Researcher: The target is a bacterial thioredoxin-like fold domain-containing protein: MKIELFRTILCPRCLFVSRILKKIVADSPHLELETIEVATNLTQTRQAGIKTVPAIRIGNDVLTGIILTPRMIRRFIDQHLPDDAAGQNRPGH

The starting design is an 89-residue minibinder: NPNRPPSPAEFDVFDEDMQDFLEELKEELQNPDPKGAAERMRRKARRIVKKHPFRENVELVIGYFTAFMSNMGFSPAETAAMVAKILAN

Where do they meet?

Modeller: Binder helices 1 and 3 cover a hydrophobic patch around the target's helical Phe16 and loop residues Ile66 and Ile67, bordered by its Arg13, Arg19, Lys23 and Arg71. All structures and binding effects here are computed, not measured.

Researcher: The first candidate has glutamate in place of Asp15, which forms salt bridges with target Arg19 and Lys23, and tyrosine in place of Met18, which rests on target Phe16. Does it gain or lose predicted affinity?

Modeller: It loses predicted affinity, so the start remains the working design. The binder cannot be placed reliably. Either larger side chain might crowd the interface.

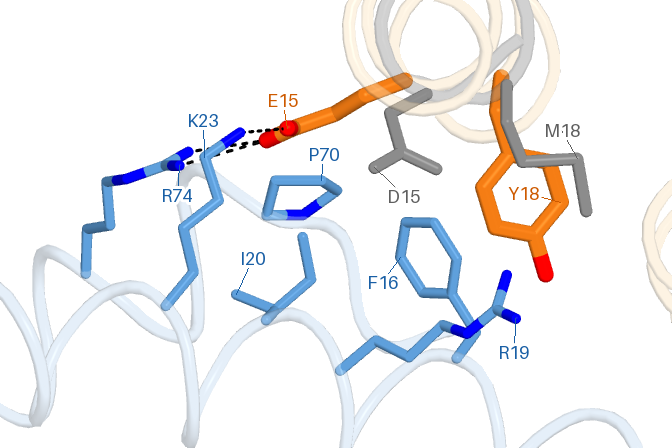
Glutamate and tyrosine in place of Asp15 and Met18 near target Phe16, Arg19 and Lys23, with old side chains gray, new ones orange and target residues blue. Dashes in these pictures mark polar contacts in a single prediction; the text counts only contacts that most of the models share.

Researcher: Binder Gln19 lies against target Pro70. With methionine in its place, is less affinity expected?

Modeller: Yes, less is expected, and the binder's position is uncertain. The polar amide may suit this spot better than a thioether.

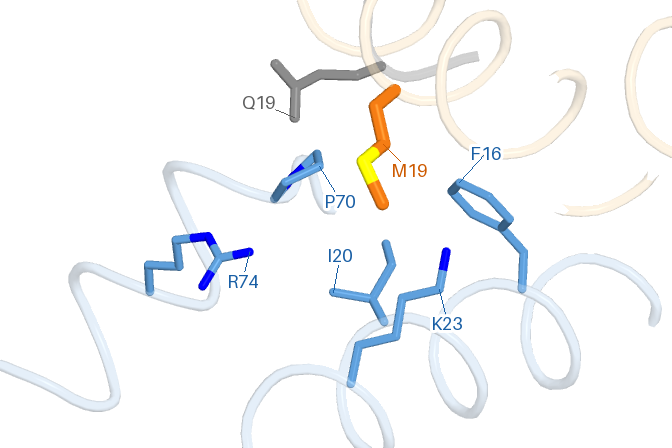
Methionine in place of Gln19, near target Ile20 and Pro70.

Researcher: Take valine in place of Leu22, which touches target Phe16 and Ile67, and arginine in place of Glu23, which hydrogen-bonds to target Thr69. Say whether that hurts or helps.

Modeller: It hurts predicted binding greatly, leaving no dependable complex. Valine may be too short, and arginine may repel target Arg71, but their effects cannot be separated.

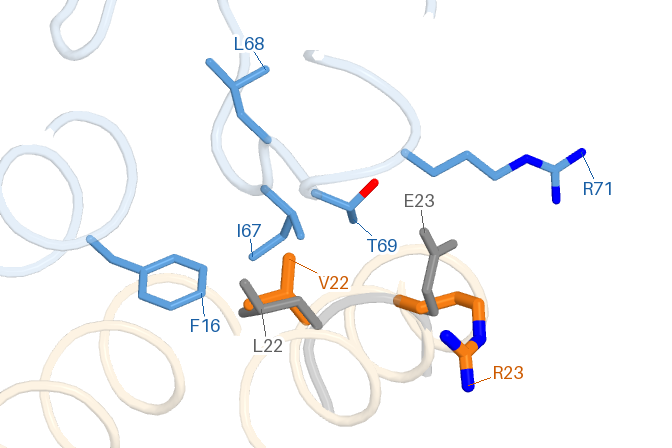
Valine and arginine in place of Leu22 and Glu23, overlaid on the earlier pose beside target Phe16, Ile67, Thr69 and Arg71.

Researcher: Binder Glu56 only grazes target Arg19. Tell me whether glutamine there gains or loses affinity.

Modeller: Neither; predicted affinity is about the same, and Glu56 stays. Glutamine finds no lasting partner, suggesting the charge contributes little in this design.

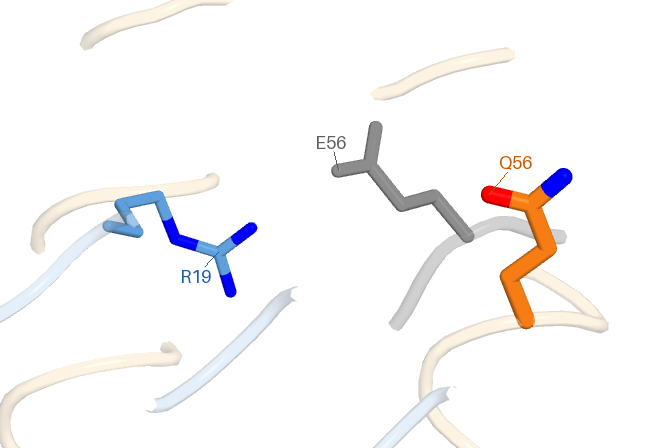
Glutamine in place of Glu56, near target Arg19.

Researcher: With tyrosine in place of Leu22, which sits against target Phe16 and Ile67, does the binder retain less affinity?

Modeller: Yes, far less is predicted, with no trustworthy placement. The bulky ring and its hydroxyl probably fit poorly in leucine's space.

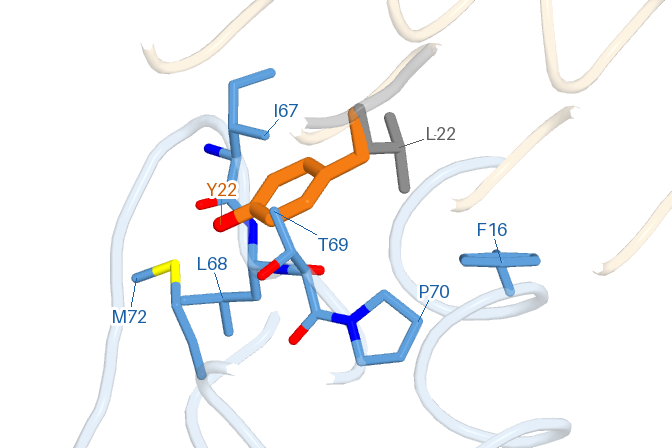
Tyrosine in place of Leu22, overlaid on the earlier pose beside target Phe16 and Ile67.

Researcher: Consider tryptophan in place of Phe11, which leans on target Arg19, and aspartate in place of Glu23, the partner of target Thr69. Does that hurt or help?

Modeller: It helps predicted binding, and both enter the working design. Trp11 still meets target Arg19, while Asp23 keeps the hydrogen bond and adds a salt bridge to target Arg71. The broader ring, the charge pair or both could be responsible.

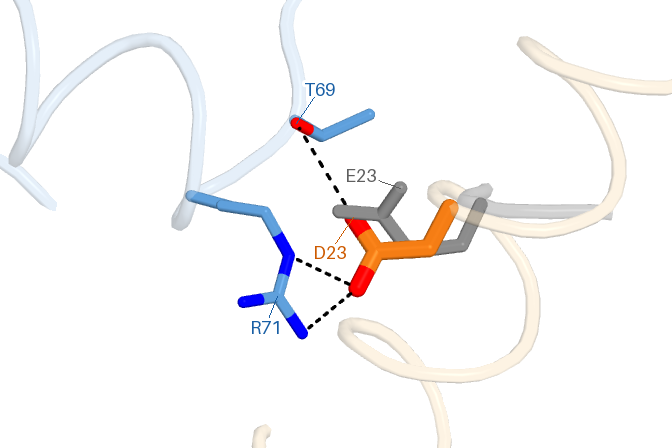
Aspartate in place of Glu23, near target Thr69 and Arg71.

Researcher: On helix 3, Leu60 contacts target Pro12 and Phe16. Does isoleucine in its place gain or lose affinity?

Modeller: It brings a large predicted gain and is carried forward. Ile60 contacts target Leu15 and Phe16. On helix 1, Phe14 now reaches target Phe16, Asp15 meets target Ile20, and Gln19 hydrogen-bonds to the backbone of target Arg71. Branching closer to the backbone may let both helices seat better.

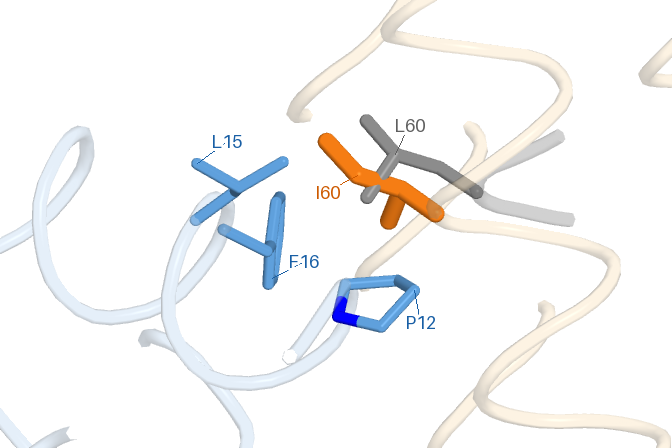
Isoleucine in place of Leu60, near target Pro12, Leu15 and Phe16.

Researcher: Next is aspartate in place of Gln19, which engages target Pro70 and Arg71, with tyrosine in place of Leu25, which touches target Ile67. Does this candidate retain less affinity?

Modeller: Yes, far less in the prediction. Asp19 adds a salt bridge to target Arg71 and Tyr25 also reaches target Ile66, but binder Lys26 loses target Met72, and binder Leu29 loses both loop isoleucines. Tyrosine may be pushing its neighbours off the target.

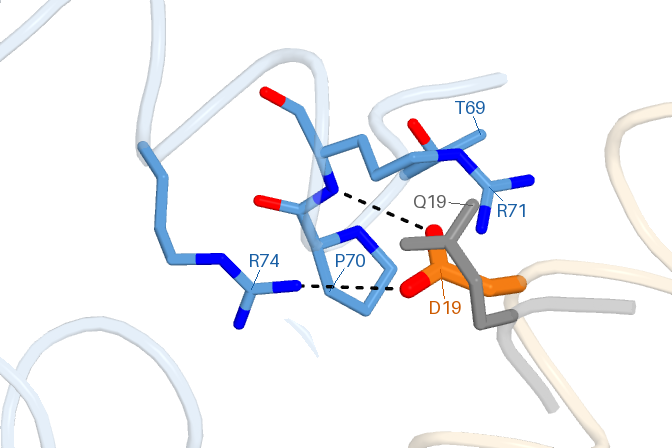
Aspartate in place of Gln19, near target Pro70 and Arg71.

Researcher: Binder Leu22 now touches target Phe16, Ile67 and Thr69. Say whether lysine in its place hurts or helps.

Modeller: It severely hurts modelled binding, and no reliable arrangement emerges. Burying a charge against hydrophobic side chains is the likely cost.

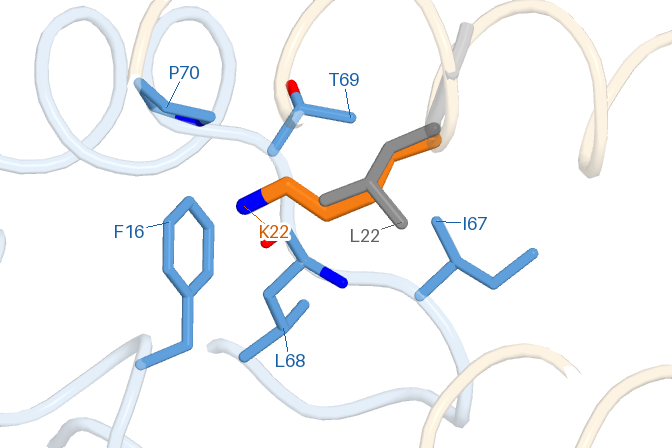
Lysine in place of Leu22, overlaid on the earlier pose beside target Phe16, Ile67 and Thr69.

Researcher: Pair valine in place of that same Leu22 with tryptophan in place of Leu29, which covers target Ile66 and Ile67. Is affinity gained or lost?

Modeller: A large loss is predicted. Trp29 keeps both contacts, and binder Tyr64 gains a hydrogen bond to the backbone of target Leu68. However, Val22 reaches only target Thr69, and binder Leu25 loses target Ile67. Valine probably leaves the patch underfilled, though tryptophan may contribute.

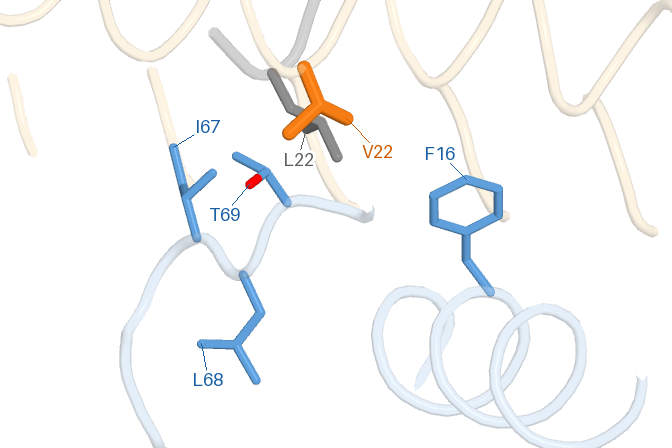
Valine in place of Leu22, near target Phe16, Ile67 and Thr69.

Researcher: Binder Leu22 and Tyr64 share target Phe16 and Ile67. With glutamate in place of Leu22 and glutamine in place of Tyr64, is less affinity retained?

Modeller: Yes, computed affinity is far lower. Glu22 touches target Ile67 and Thr69, and Gln64 keeps only target Arg13. Neither reaches target Phe16, whose ring presumably needs hydrophobic cover.

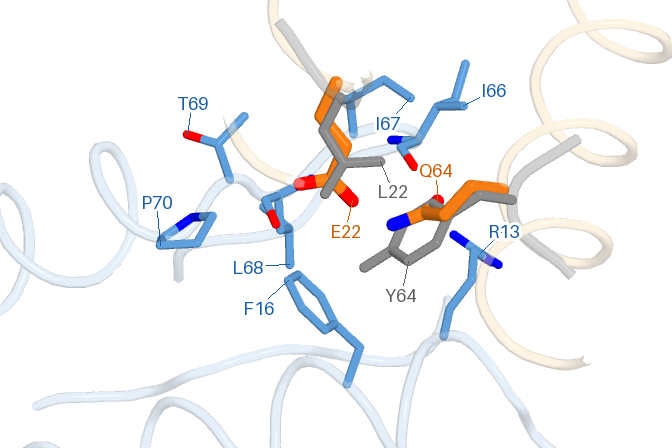
Glutamate and glutamine in place of Leu22 and Tyr64, near target Arg13, Phe16 and Ile67.

Researcher: Now glutamate returns in place of Asp23, which pairs with target Arg71, alongside methionine in place of Leu29, on target Ile66 and Ile67. Does that hurt or help?

Modeller: It helps predicted binding, and this becomes the working design. Glu23 keeps the salt bridge, while Met29 touches only target Ile67. These contacts do not explain the gain, and neither substitution can be credited alone.

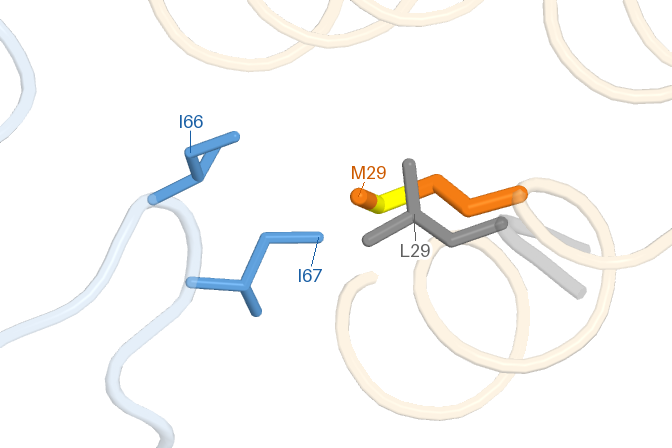
Methionine in place of Leu29, near target Ile66 and Ile67.

Researcher: Take alanine in place of Asp12, which pairs with target Lys23, and glutamine in place of Leu22, on target Phe16, Ile67 and Thr69. Does affinity rise or fall?

Modeller: Predicted affinity falls sharply. Gln22 keeps those neighbours and hydrogen-bonds to the backbone of target Leu68, but Ala12 has no stable partner, and binder Phe14, Asp15 and Gln19 give up contacts. The missing salt bridge and an amide in hydrophobic surroundings could both be costly.

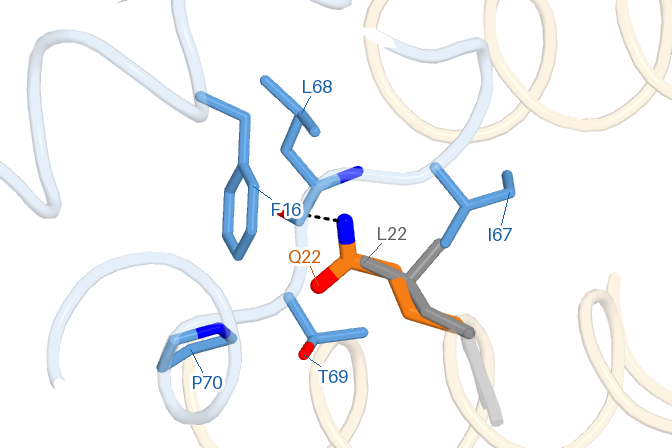
Glutamine in place of Leu22, near target Phe16, Ile67 and Leu68.

Researcher: Binder Leu25 rests on target Ile67, and binder Glu59 just brushes target Pro12. With methionine in place of each, does the candidate retain less affinity?

Modeller: No, about the same is predicted, so the working design stands. Each methionine reproduces the old contact, suggesting that a flexible hydrophobic chain serves at 25 and that 59 is peripheral.

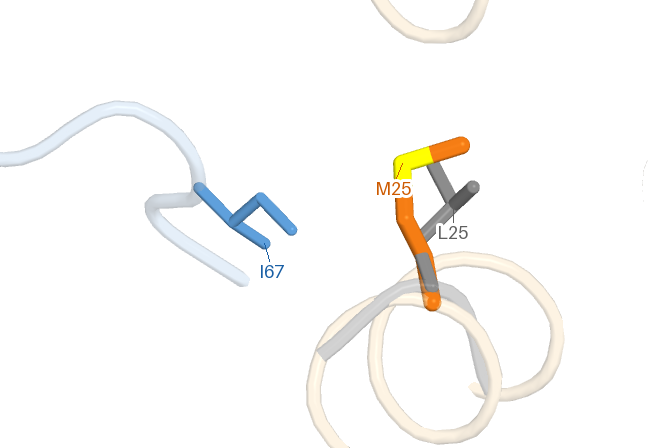
Methionine in place of Leu25, near target Ile67.

Researcher: Consider lysine in place of Gln19, which contacts target Pro70 and Arg71, and glutamine in place of Asn57, which hydrogen-bonds to target Arg19. Say whether they hurt or help.

Modeller: Neither; modelled binding hardly moves, and they are not kept. Lys19 retains only target Pro70, Gln57 disengages, and binder Phe14 and Glu56 lose interactions with target Arg19. New contacts may compensate: binder Glu23 with target Thr69, and binder Ile60 with target Pro12.

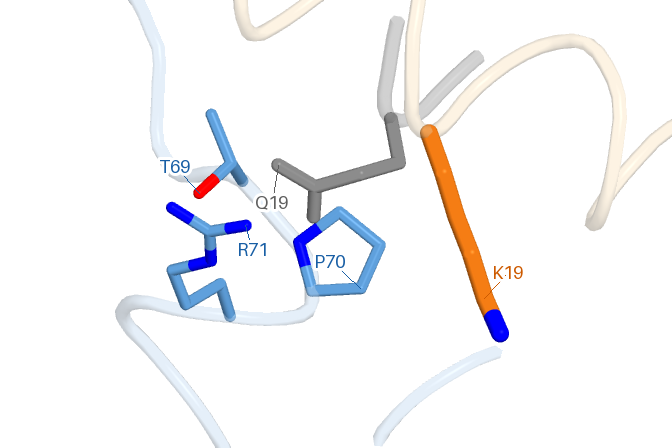
Lysine in place of Gln19, near target Thr69, Pro70 and Arg71.

Researcher: Does tyrosine alone in place of Leu25, against target Ile67, gain or lose affinity?

Modeller: It loses predicted affinity. Tyr25 keeps that contact and binder Gln19 picks up target Thr69, but binder Phe14 and Asp15 lose target Arg19, and Asp15 also leaves target Ile20. The larger ring may tilt helix 1.

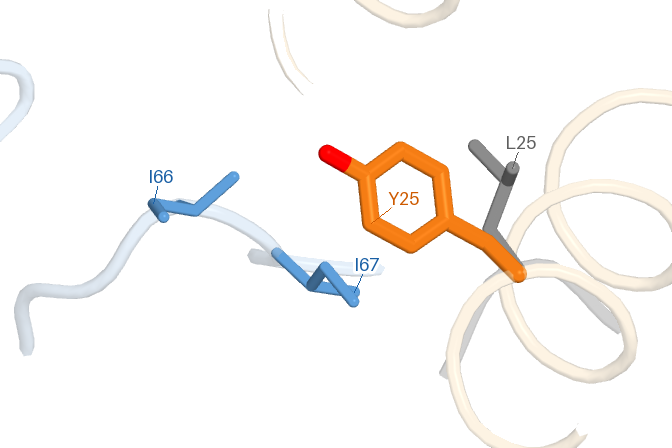
Tyrosine in place of Leu25, near target Ile66 and Ile67.

Researcher: Put phenylalanine in place of Asp15, which engages target Arg19, Ile20 and Lys23, and valine in place of Met18, on target Phe16. Is less affinity retained?

Modeller: Yes, far less is expected. Phe15 lies against target Phe16, Ile20 and Pro70, and Val18 keeps its partner. Binder Trp11 and Glu23 gain contacts, but Asp15's salt bridges, Phe14's packing and Gln19's hydrogen bond disappear. New hydrophobic contact apparently cannot offset those losses, though the smaller valine may also matter.

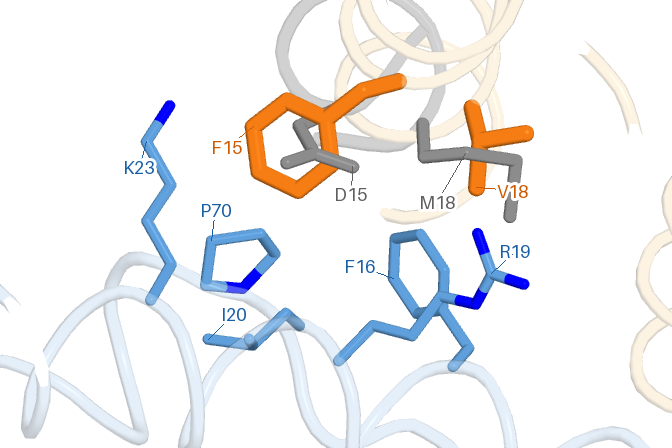
Phenylalanine and valine in place of Asp15 and Met18, near target Phe16, Arg19, Ile20 and Lys23.

Researcher: Which design comes out best overall?

Modeller: The one with tryptophan in place of Phe11, methionine in place of Leu29 and isoleucine in place of Leu60: NPNRPPSPAEWDVFDEDMQDFLEELKEEMQNPDPKGAAERMRRKARRIVKKHPFRENVEIVIGYFTAFMSNMGFSPAETAAMVAKILAN

Position 23 is back to glutamate. Its predicted binding is far better than the start's, and its interface is modelled with confidence.

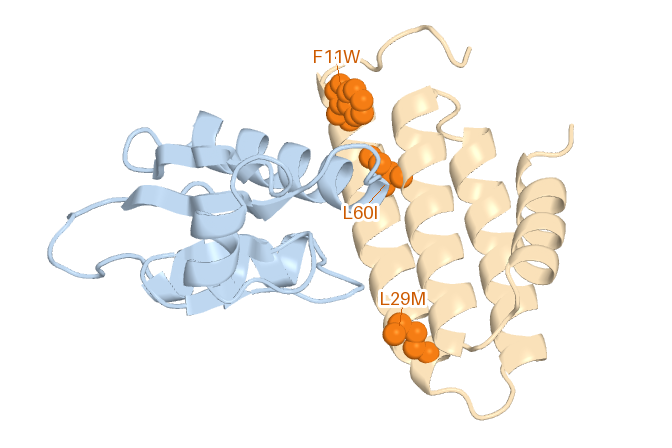
The final complex, with the target pale blue, the binder pale orange and side chains that differ from the start as orange spheres.

Researcher: What does this target want from a binder?

Modeller: The predictions favor closely fitted hydrophobic cover over target Phe16 and Ile67. On the binder, that means leucine at 22, leucine or methionine at 25, and isoleucine at 60, the only substitution to improve predicted binding when made alone. Binder Phe14, Met18, Met29 and Tyr64 complete the cover.

Around it, they favor acidic binder residues facing the target's positive charges: aspartates at 12 and 15 toward Lys23 and Arg19, and either acid at 23 toward Arg71. An aromatic residue at binder position 11 lies along target Arg19. These preferences are less certain because they rest on paired substitutions.

They argue against tyrosine at 25, methionine at 19 and, above all, replacing Leu22: every candidate with a shorter, aromatic, polar or charged residue there has far weaker predicted binding. An added hydrogen bond or salt bridge is not expected to rescue a design whose hydrophobic fit is disturbed.